# Side-chain replacements in a minibinder against phosphoglycolate phosphatase

A strand glutamate, facing arginines on a 94-residue minibinder, distinguished this site on Paenibacillus phosphoglycolate phosphatase, which also spanned loops and a highly charged helix. All structures and outcomes here were computed, and none was measured.

Target sequence: MSTIVIREAELQDLQDLAKLFEELMEVPSNLEAMSRQLKRVTEDEHYFLAGACDGDKVIGTAMGIECCDLVGDCHPFLVVENVVVSPDYRGQGVGKMLMRRLEQFAEERGCSYIIFVSSGYREKAHQFYRALGYSSDNQGFKKKLRELG

Starting binder: MSKKEKLKRLYKEFLREFKKEAKKYVKRIAAEKSTRKMFRFAADVFSSFIEEFIEKNGDEDLADNPEFQKIAQDAQDEFIEEILKERRKQREKQ

In silico complex, binder last:
């Protein structure tokens, strides 16, 4: 294991990202579709796909999406999706580094808040996010429209 | 000198050397018009520096050490904070 570096994910990271998402969601990747979407994400200034890297290997990731808002002074907000850290690297602060980088991106873009819906192991995830200053006072609703894979 | 004392001296050297190297880049990175390019430039500077520092000190114990990992992670975050602070200053002058 080398020193962890946070950088934006790139096209060369496709395979590592696929492995991370497969571990998180337990579904196979569609690499052709994923390659097209990764290219779009890396070219769109509203997206920030953070990667935690051990050398050339991506061992964690989190995606931030800047969304326009029409309320008040029209400050944007950031939606966070797909926060995952390899099981082999958990407990080392990697998740915190990823979220801190997304918070820095949100600040640079002038976002007024960050929002996401946490699923899976809710208690541990809730403790993690509360330690980073996030509130769970709001309710999130999700309706499934198709299977993920 | 114990292994722990050697590592602590390396930690101080890392922080001192990185702050000196990072200072060369803060204003230039902060001037990037693209947010994406700004963050990429910052990551490249940090990545190149840490790779060279570990290679120069020639010790895999350093790279795998959890205490060093935390120091390096904090240094990367602080570098970004300095860039964002400088970026705000540059925008206020414009």
């Amino acid at each position: 294991m080398s020193t962890i570096v946070i950088r934006e994910a790139e096209l060369q990271d496709l395979q590592d990202l696929a492995k991370l998402f497969e571990e998180l969601m337990e579904v196979p990747s569609n690499l052709e579709a994923m390659s097209r979407q990764l290219k779009r994400v890396t070219e769109d200034e509203h997206y920030f796909l953070a990667g935690a890297c051990d050398g050339d290997k991506v061992i964690g990731t989190a995606m931030g999406i800047e969304c326009c808002d029409l309320v008040g002074d029209c400050h944007p907000f950031l939606v966070v999706e797909n926060v995952v850290v390899s099981p082999d690297y958990r407990g080392q602060g990697v998740g915190k580094m990823l979220m801190r980088r997304l918070e820095q991106f949100a600040e640079e873009r002038g976002c007024s808040y960050i929002i996401f819906v946490s699923s899976g192991y809710r208690e541990k995830a809730h403790q993690f996010y509360r330690a980073l200053g996030y509130s769970s006072d709001n309710q999130g609703f999700k309706k499934k429209l198709r299977e993920l894979g | 000198m114990s292994k722990k004392e050697k590592l602590k001296r390396l930690y101080k050297e890392f922080l001192r050397e990185f702050k000196k190297e990072a200072k060369k880049y803060v204003k230039r990175i902060a001037a990037e018009k693209s947010t994406r390019k700004m963050f990429r430039f910052a990551a490249d500077v940090f990545s190149s520096f840490i790779e060279e520092f570990i290679e120069k000190n020639g010790d895999e114990d350093l790279a795998d050490n959890p205490e060093f990992q935390k120091i390096a992670q904090d240094a990367q975050d602080e570098f970004i904070e300095e860039i964002l602070k400088e970026r705000r200053k540059q925008r206020e002058k414009q």

Each candidate was built from, and compared with, the parent sequence, meaning the best binder so far. All replacements were in the binder.

## Ala43Gly + Phe68Asp + Gln76Glu

Ala43 rested against target Arg7, Phe68 grazed target Thr3, and Gln76 contacted target Val5 and Ile6, hydrogen-bonding to the latter's backbone. Predicted binding strength was far lower than the parent's. No reliable complex emerged. Glutamate lacks glutamine's hydrogen-bond donor and glycine can weaken helices, so either may have contributed.

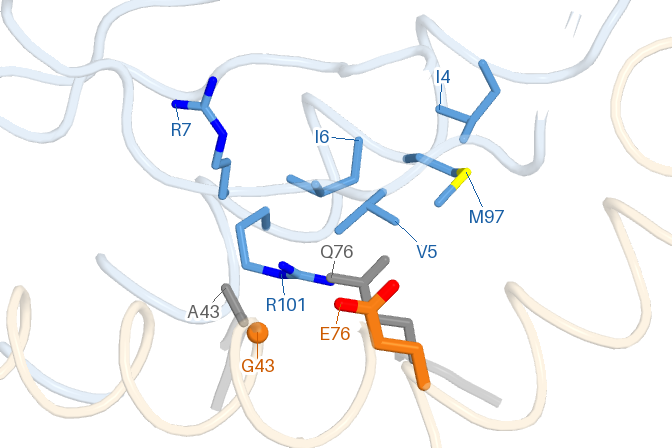
Gln76Glu and Ala43Gly on the parent's pose near target Ile6 and Arg7, with old side chains gray, new ones orange and target residues blue. Each close-up shows one of several predicted models, with close polar atoms joined by dashes; a bond that most other predictions lack is treated as absent in the text.

## Ile50Thr + Ala72Pro + Arg88Phe

Ile50 lay against target Thr3, which Ala72 only brushed, and Arg88 formed a salt bridge with target Glu107. With these replacements, modelled binding went down. Thr50 and Pro72 both met target Thr3, but Phe88 found no lasting partner, and binder Gln69 lost its bond to target Ile4. The missing salt bridge or proline's strain on helix 4 could have been responsible.

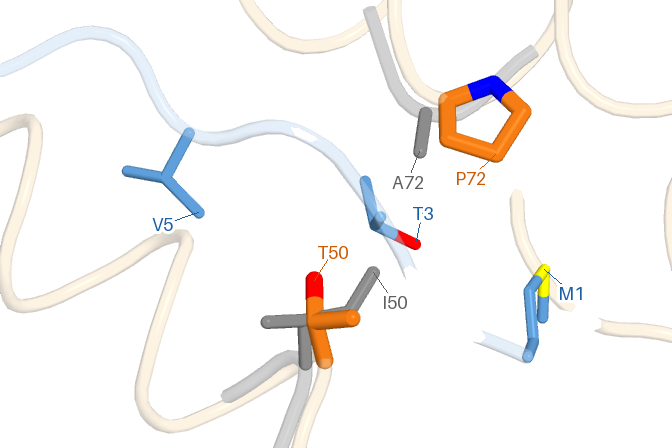
Ile50Thr and Ala72Pro near target Thr3 and Val5.

## Lys19Arg + Asn65Ser + Gln76Phe

Lys19 and Asn65 made no persistent target contact, whereas Gln76 bonded to the target's Ile6 backbone. Together, these replacements severely compromised predicted affinity. The binder could not be placed reliably, plausibly because phenylalanine cannot supply that hydrogen bond.

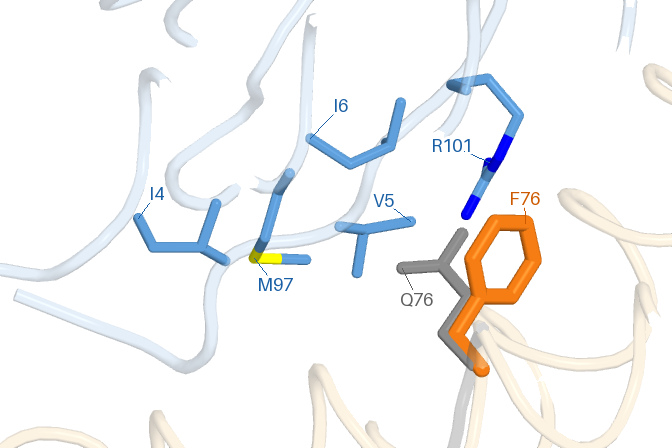
Gln76Phe on the parent's pose near target Val5 and Ile6.

## Phe46Leu + Gln73Tyr + Gln76Glu

Phe46 touched target Val5, Gln73 target Met97, and Gln76 target Val5 and Ile6. Computed binding strength fell far below the parent's. No dependable pose resulted. The recurring change at Gln76 was a suspect, although it had not been isolated.

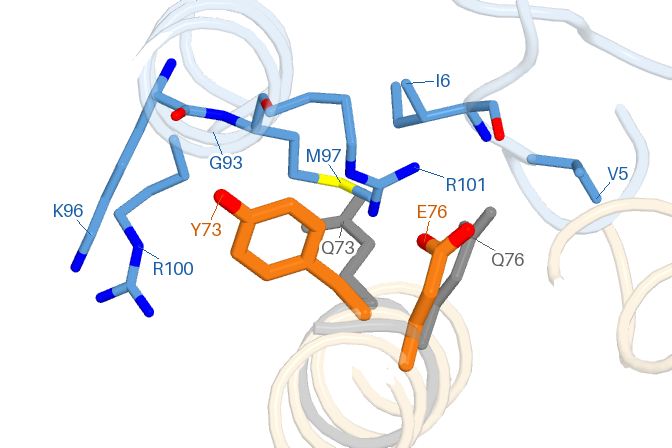
Gln76Glu and Gln73Tyr on the parent's pose near target Ile6 and Met97.

## Arg36Lys

Arg36, in helix 2, formed a salt bridge with target Glu8 and hydrogen-bonded to the target backbone at Val41, Thr42, Asp44 and Tyr47. With lysine, predicted binding went up, and this candidate became the parent sequence.

Lys36 kept these interactions except with Thr42, and settled against target Asp44 and Glu45. Binder Asp77 gained a salt bridge with target Arg100 and lost a backbone bond to target Gln104. Lysine's compact ammonium group may have fitted the cluster of backbone carbonyls better than arginine's broad, flat tip.

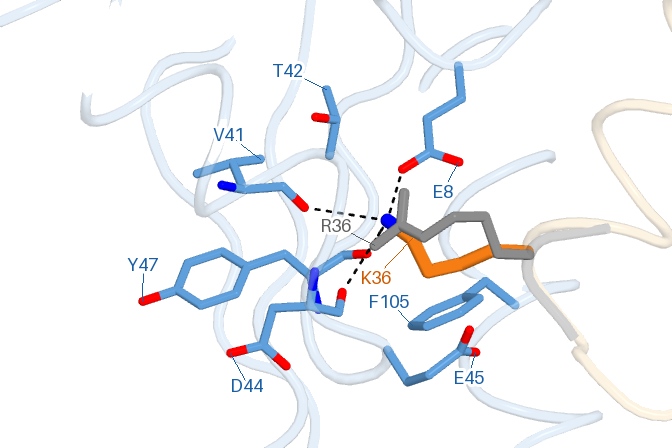
Arg36Lys among target Glu8, Val41, Asp44 and Tyr47.

## Asp77Arg

Asp77, in helix 4, paired with target Arg100 and Arg101 and hydrogen-bonded to target Gln104. Introducing arginine greatly compromised expected affinity. Arg77 made only a backbone bond to that glutamine. The charge reversal probably turned attraction to the target's arginines into repulsion.

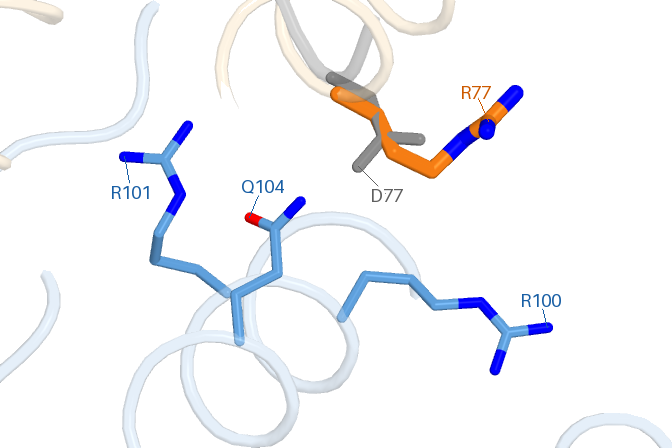
Asp77Arg beside target Arg100, Arg101 and Gln104.

## Gln76Ser

Gln76 reached from helix 4 to target Val5 and the Ile6 backbone. Modelled binding strength was far lower than the parent's. This lone replacement left no trustworthy pose, suggesting that serine, although polar, was too short to reach the strand.

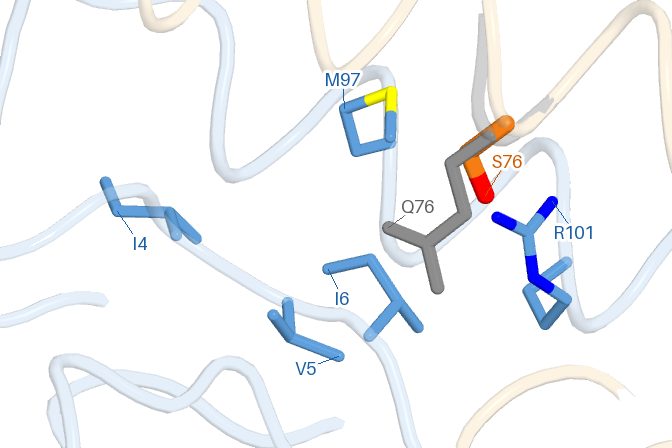
Gln76Ser on the parent's pose near target Val5 and Ile6.

## Gln69Arg

Gln69 touched target Thr3 and bonded to the target backbone at Ser2 and Ile4. With arginine, predicted binding stayed about flat, and the parent was retained. Arg69 bonded to target Gln92 instead, perhaps offsetting the lost contacts.

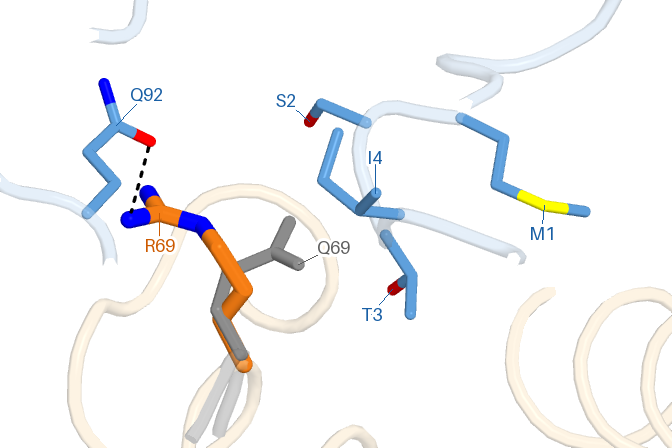
Gln69Arg near target Ser2, Ile4 and Gln92.

## Arg40Phe

Arg40, in helix 2, paired with target Glu8 and bonded to the target's Thr42 backbone. Introducing phenylalanine severely compromised computed affinity. Placement became uncertain, probably because a nonpolar ring could satisfy neither polar partner.

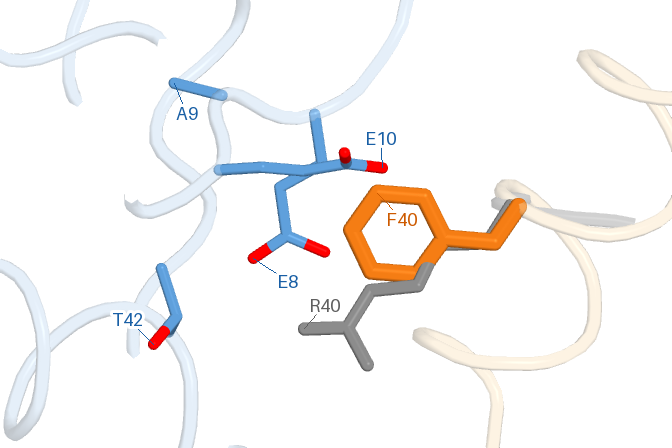
Arg40Phe on the parent's pose near target Glu8 and Thr42.

## Lys36Arg + Arg40Tyr + Gln76Phe

Lys36 and Arg40 both paired with target Glu8, while Gln76 held the target's Ile6 backbone. Predicted binding strength was far below the parent's. No reliable complex formed in the model, consistent with removing Arg40's charge and Gln76's amide while undoing the earlier lysine gain.

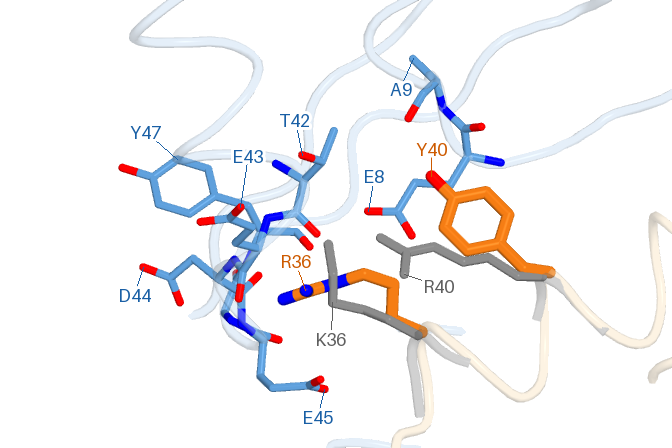
Lys36Arg and Arg40Tyr on the parent's pose near target Glu8 and Thr42.

## Ala43Asp + Glu81Asp + Arg87Lys

Ala43 touched target Arg7, Glu81 bonded to target Gln104, and Arg87 formed a salt bridge with target Glu108. With these replacements, modelled binding rose, and all three joined Lys36 in the parent sequence.

Asp43 kept its contact and added a salt bridge with target Arg101. Asp81 kept its hydrogen bond and paired with target Arg100, despite lying near the like-charged target Glu107. Lys87 still touched target Glu108 but lost the salt bridge. Elsewhere, binder Thr35 gained a bond to target Arg109, and binder Met38 reached target Glu108. Matching acids to the target's arginines likely helped, although no single replacement could be credited.

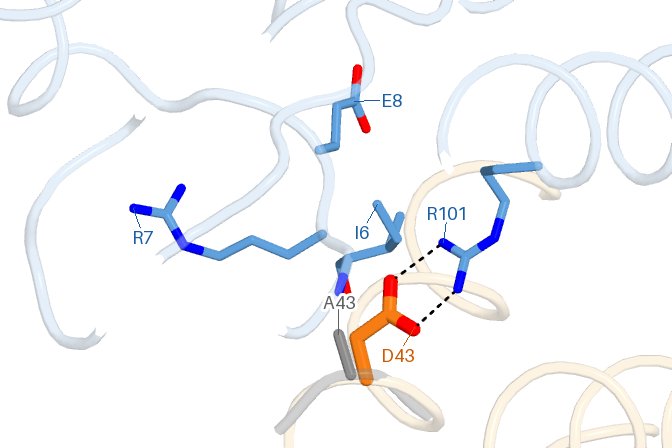
Ala43Asp near target Arg7 and Arg101.

## Glu51Lys

Glu51, in helix 2, had no stable target partner. Introducing lysine roughly conserved predicted affinity, and the parent stood. Lys51 also lacked a partner, which presumably made its charge unimportant.

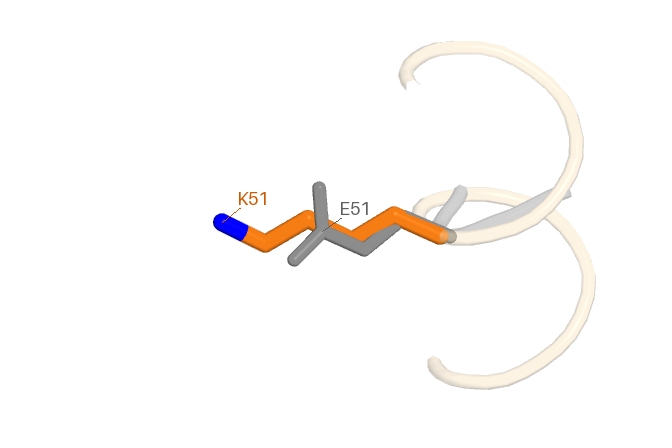
Glu51Lys, with no target residue near enough to draw.

## Ala72Val

Ala72, in helix 4, lightly touched target Thr3. Computed binding strength was about level with the parent's, and valine was not kept. Val72 merely skimmed target Thr3, Ile4 and Val5, apparently burying too little surface to matter.

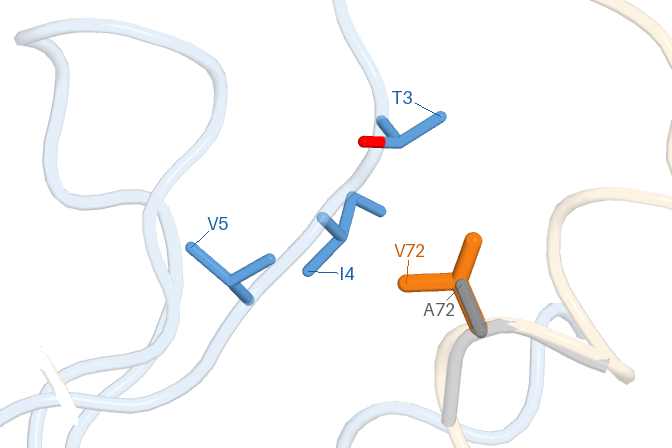
Ala72Val beside target Thr3, Ile4 and Val5.

## Thr35Arg + Lys36Gly + Leu84Trp

Thr35 lay against target Phe105, Glu108 and Arg109, Lys36 engaged target Glu8 and nearby backbone, and Leu84 met target Gln104, Glu107 and Glu108. With these replacements, predicted binding dropped steeply. No credible pose remained. Loss of the lysine or crowding by the larger side chains could have explained this.

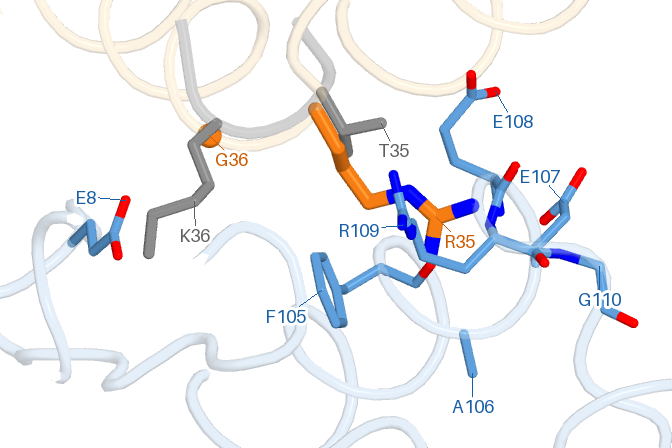
Lys36Gly and Thr35Arg on the parent's pose near target Glu8, Phe105 and Arg109.

## Thr35Val + Phe39Tyr + Gln76Arg

Thr35 bonded to target Arg109, Phe39 nestled among target Phe48, Arg101, Gln104 and Phe105, and Gln76 bonded to target Ile6. Together, the replacements greatly compromised modelled affinity. The complex was unresolved. Losing Gln76 may have sufficed, leaving the effects of valine and tyrosine unknown.

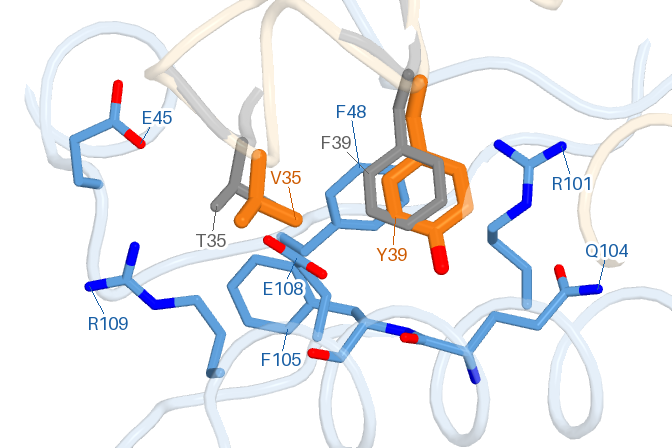
Phe39Tyr and Thr35Val on the parent's pose near target Phe48, Phe105 and Arg109.

## Thr35Ser + Asp77Asn + Leu84Val

Thr35 and Leu84 rested on the target helix around Glu108, while Asp77 by now made only a backbone bond to target Gln104. Expected binding strength was about level with that of the parent, which was retained. Ser35 bonded to target Glu45, Glu108 and Arg109, Asn77 preserved the backbone bond, and Val84 still touched target Glu107 and Glu108. New hydrogen bonds may have balanced reduced packing and the loss of binder Arg88's salt bridge.

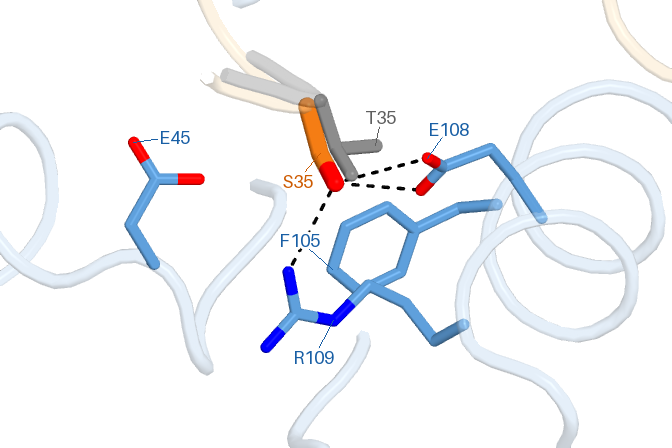
Thr35Ser near target Glu45, Glu108 and Arg109.

## Asp64Val + Gln69Tyr + Ile80Glu

Asp64 touched target Met1, Gln69 bonded to the target's Ile4 backbone, and Ile80 leaned on target Arg101 and Gln104. With these replacements, predicted binding fell sharply. No convincing pose was found. Burying a charge in place of Ile80 was one possible cause, untested alone.

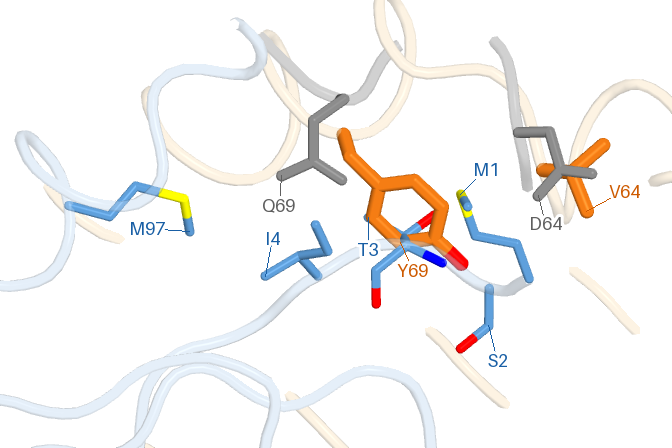
Gln69Tyr and Asp64Val on the parent's pose near target Met1 and Ile4.

## Arg36Lys + Ala43Asp + Glu81Asp + Arg87Lys

The best design carried these four replacements. It was predicted to bind far better than the starting binder, with a confidently modelled interface.

Final binder: MSKKEKLKRLYKEFLREFKKEAKKYVKRIAAEKSTKKMFRFADDVFSSFIEEFIEKNGDEDLADNPEFQKIAQDAQDEFIDEILKEKRKQREKQ

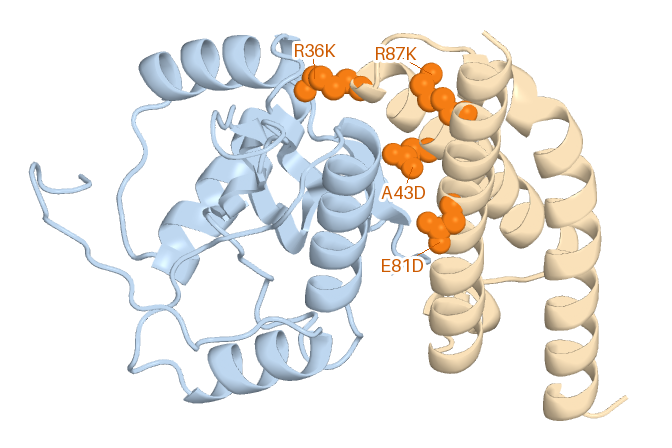
The final complex, with the target pale blue, the binder pale orange and the replaced side chains as orange spheres.

The predictions favored an interface carried by binder helices 2 and 4. Target Glu8 was best served by lysine at binder position 36 and arginine at 40, and the target's Ile6 backbone by glutamine at 76, where every alternative accompanied a large predicted loss. Aspartates at 43 and 81, facing target Arg101 and Arg100, were favored as a set with Lys87. Binder Phe39, Phe46 and Ile80 supplied nonpolar packing, although none was varied alone.

Binder positions 51, 69 and 72 tolerated the single replacements tried, and 35, 77 and 84 accepted conservative ones together. The predictions argued most clearly against shortening Gln76, exchanging Arg40 for an aromatic ring, or placing a positive charge at 77 opposite the target's arginines.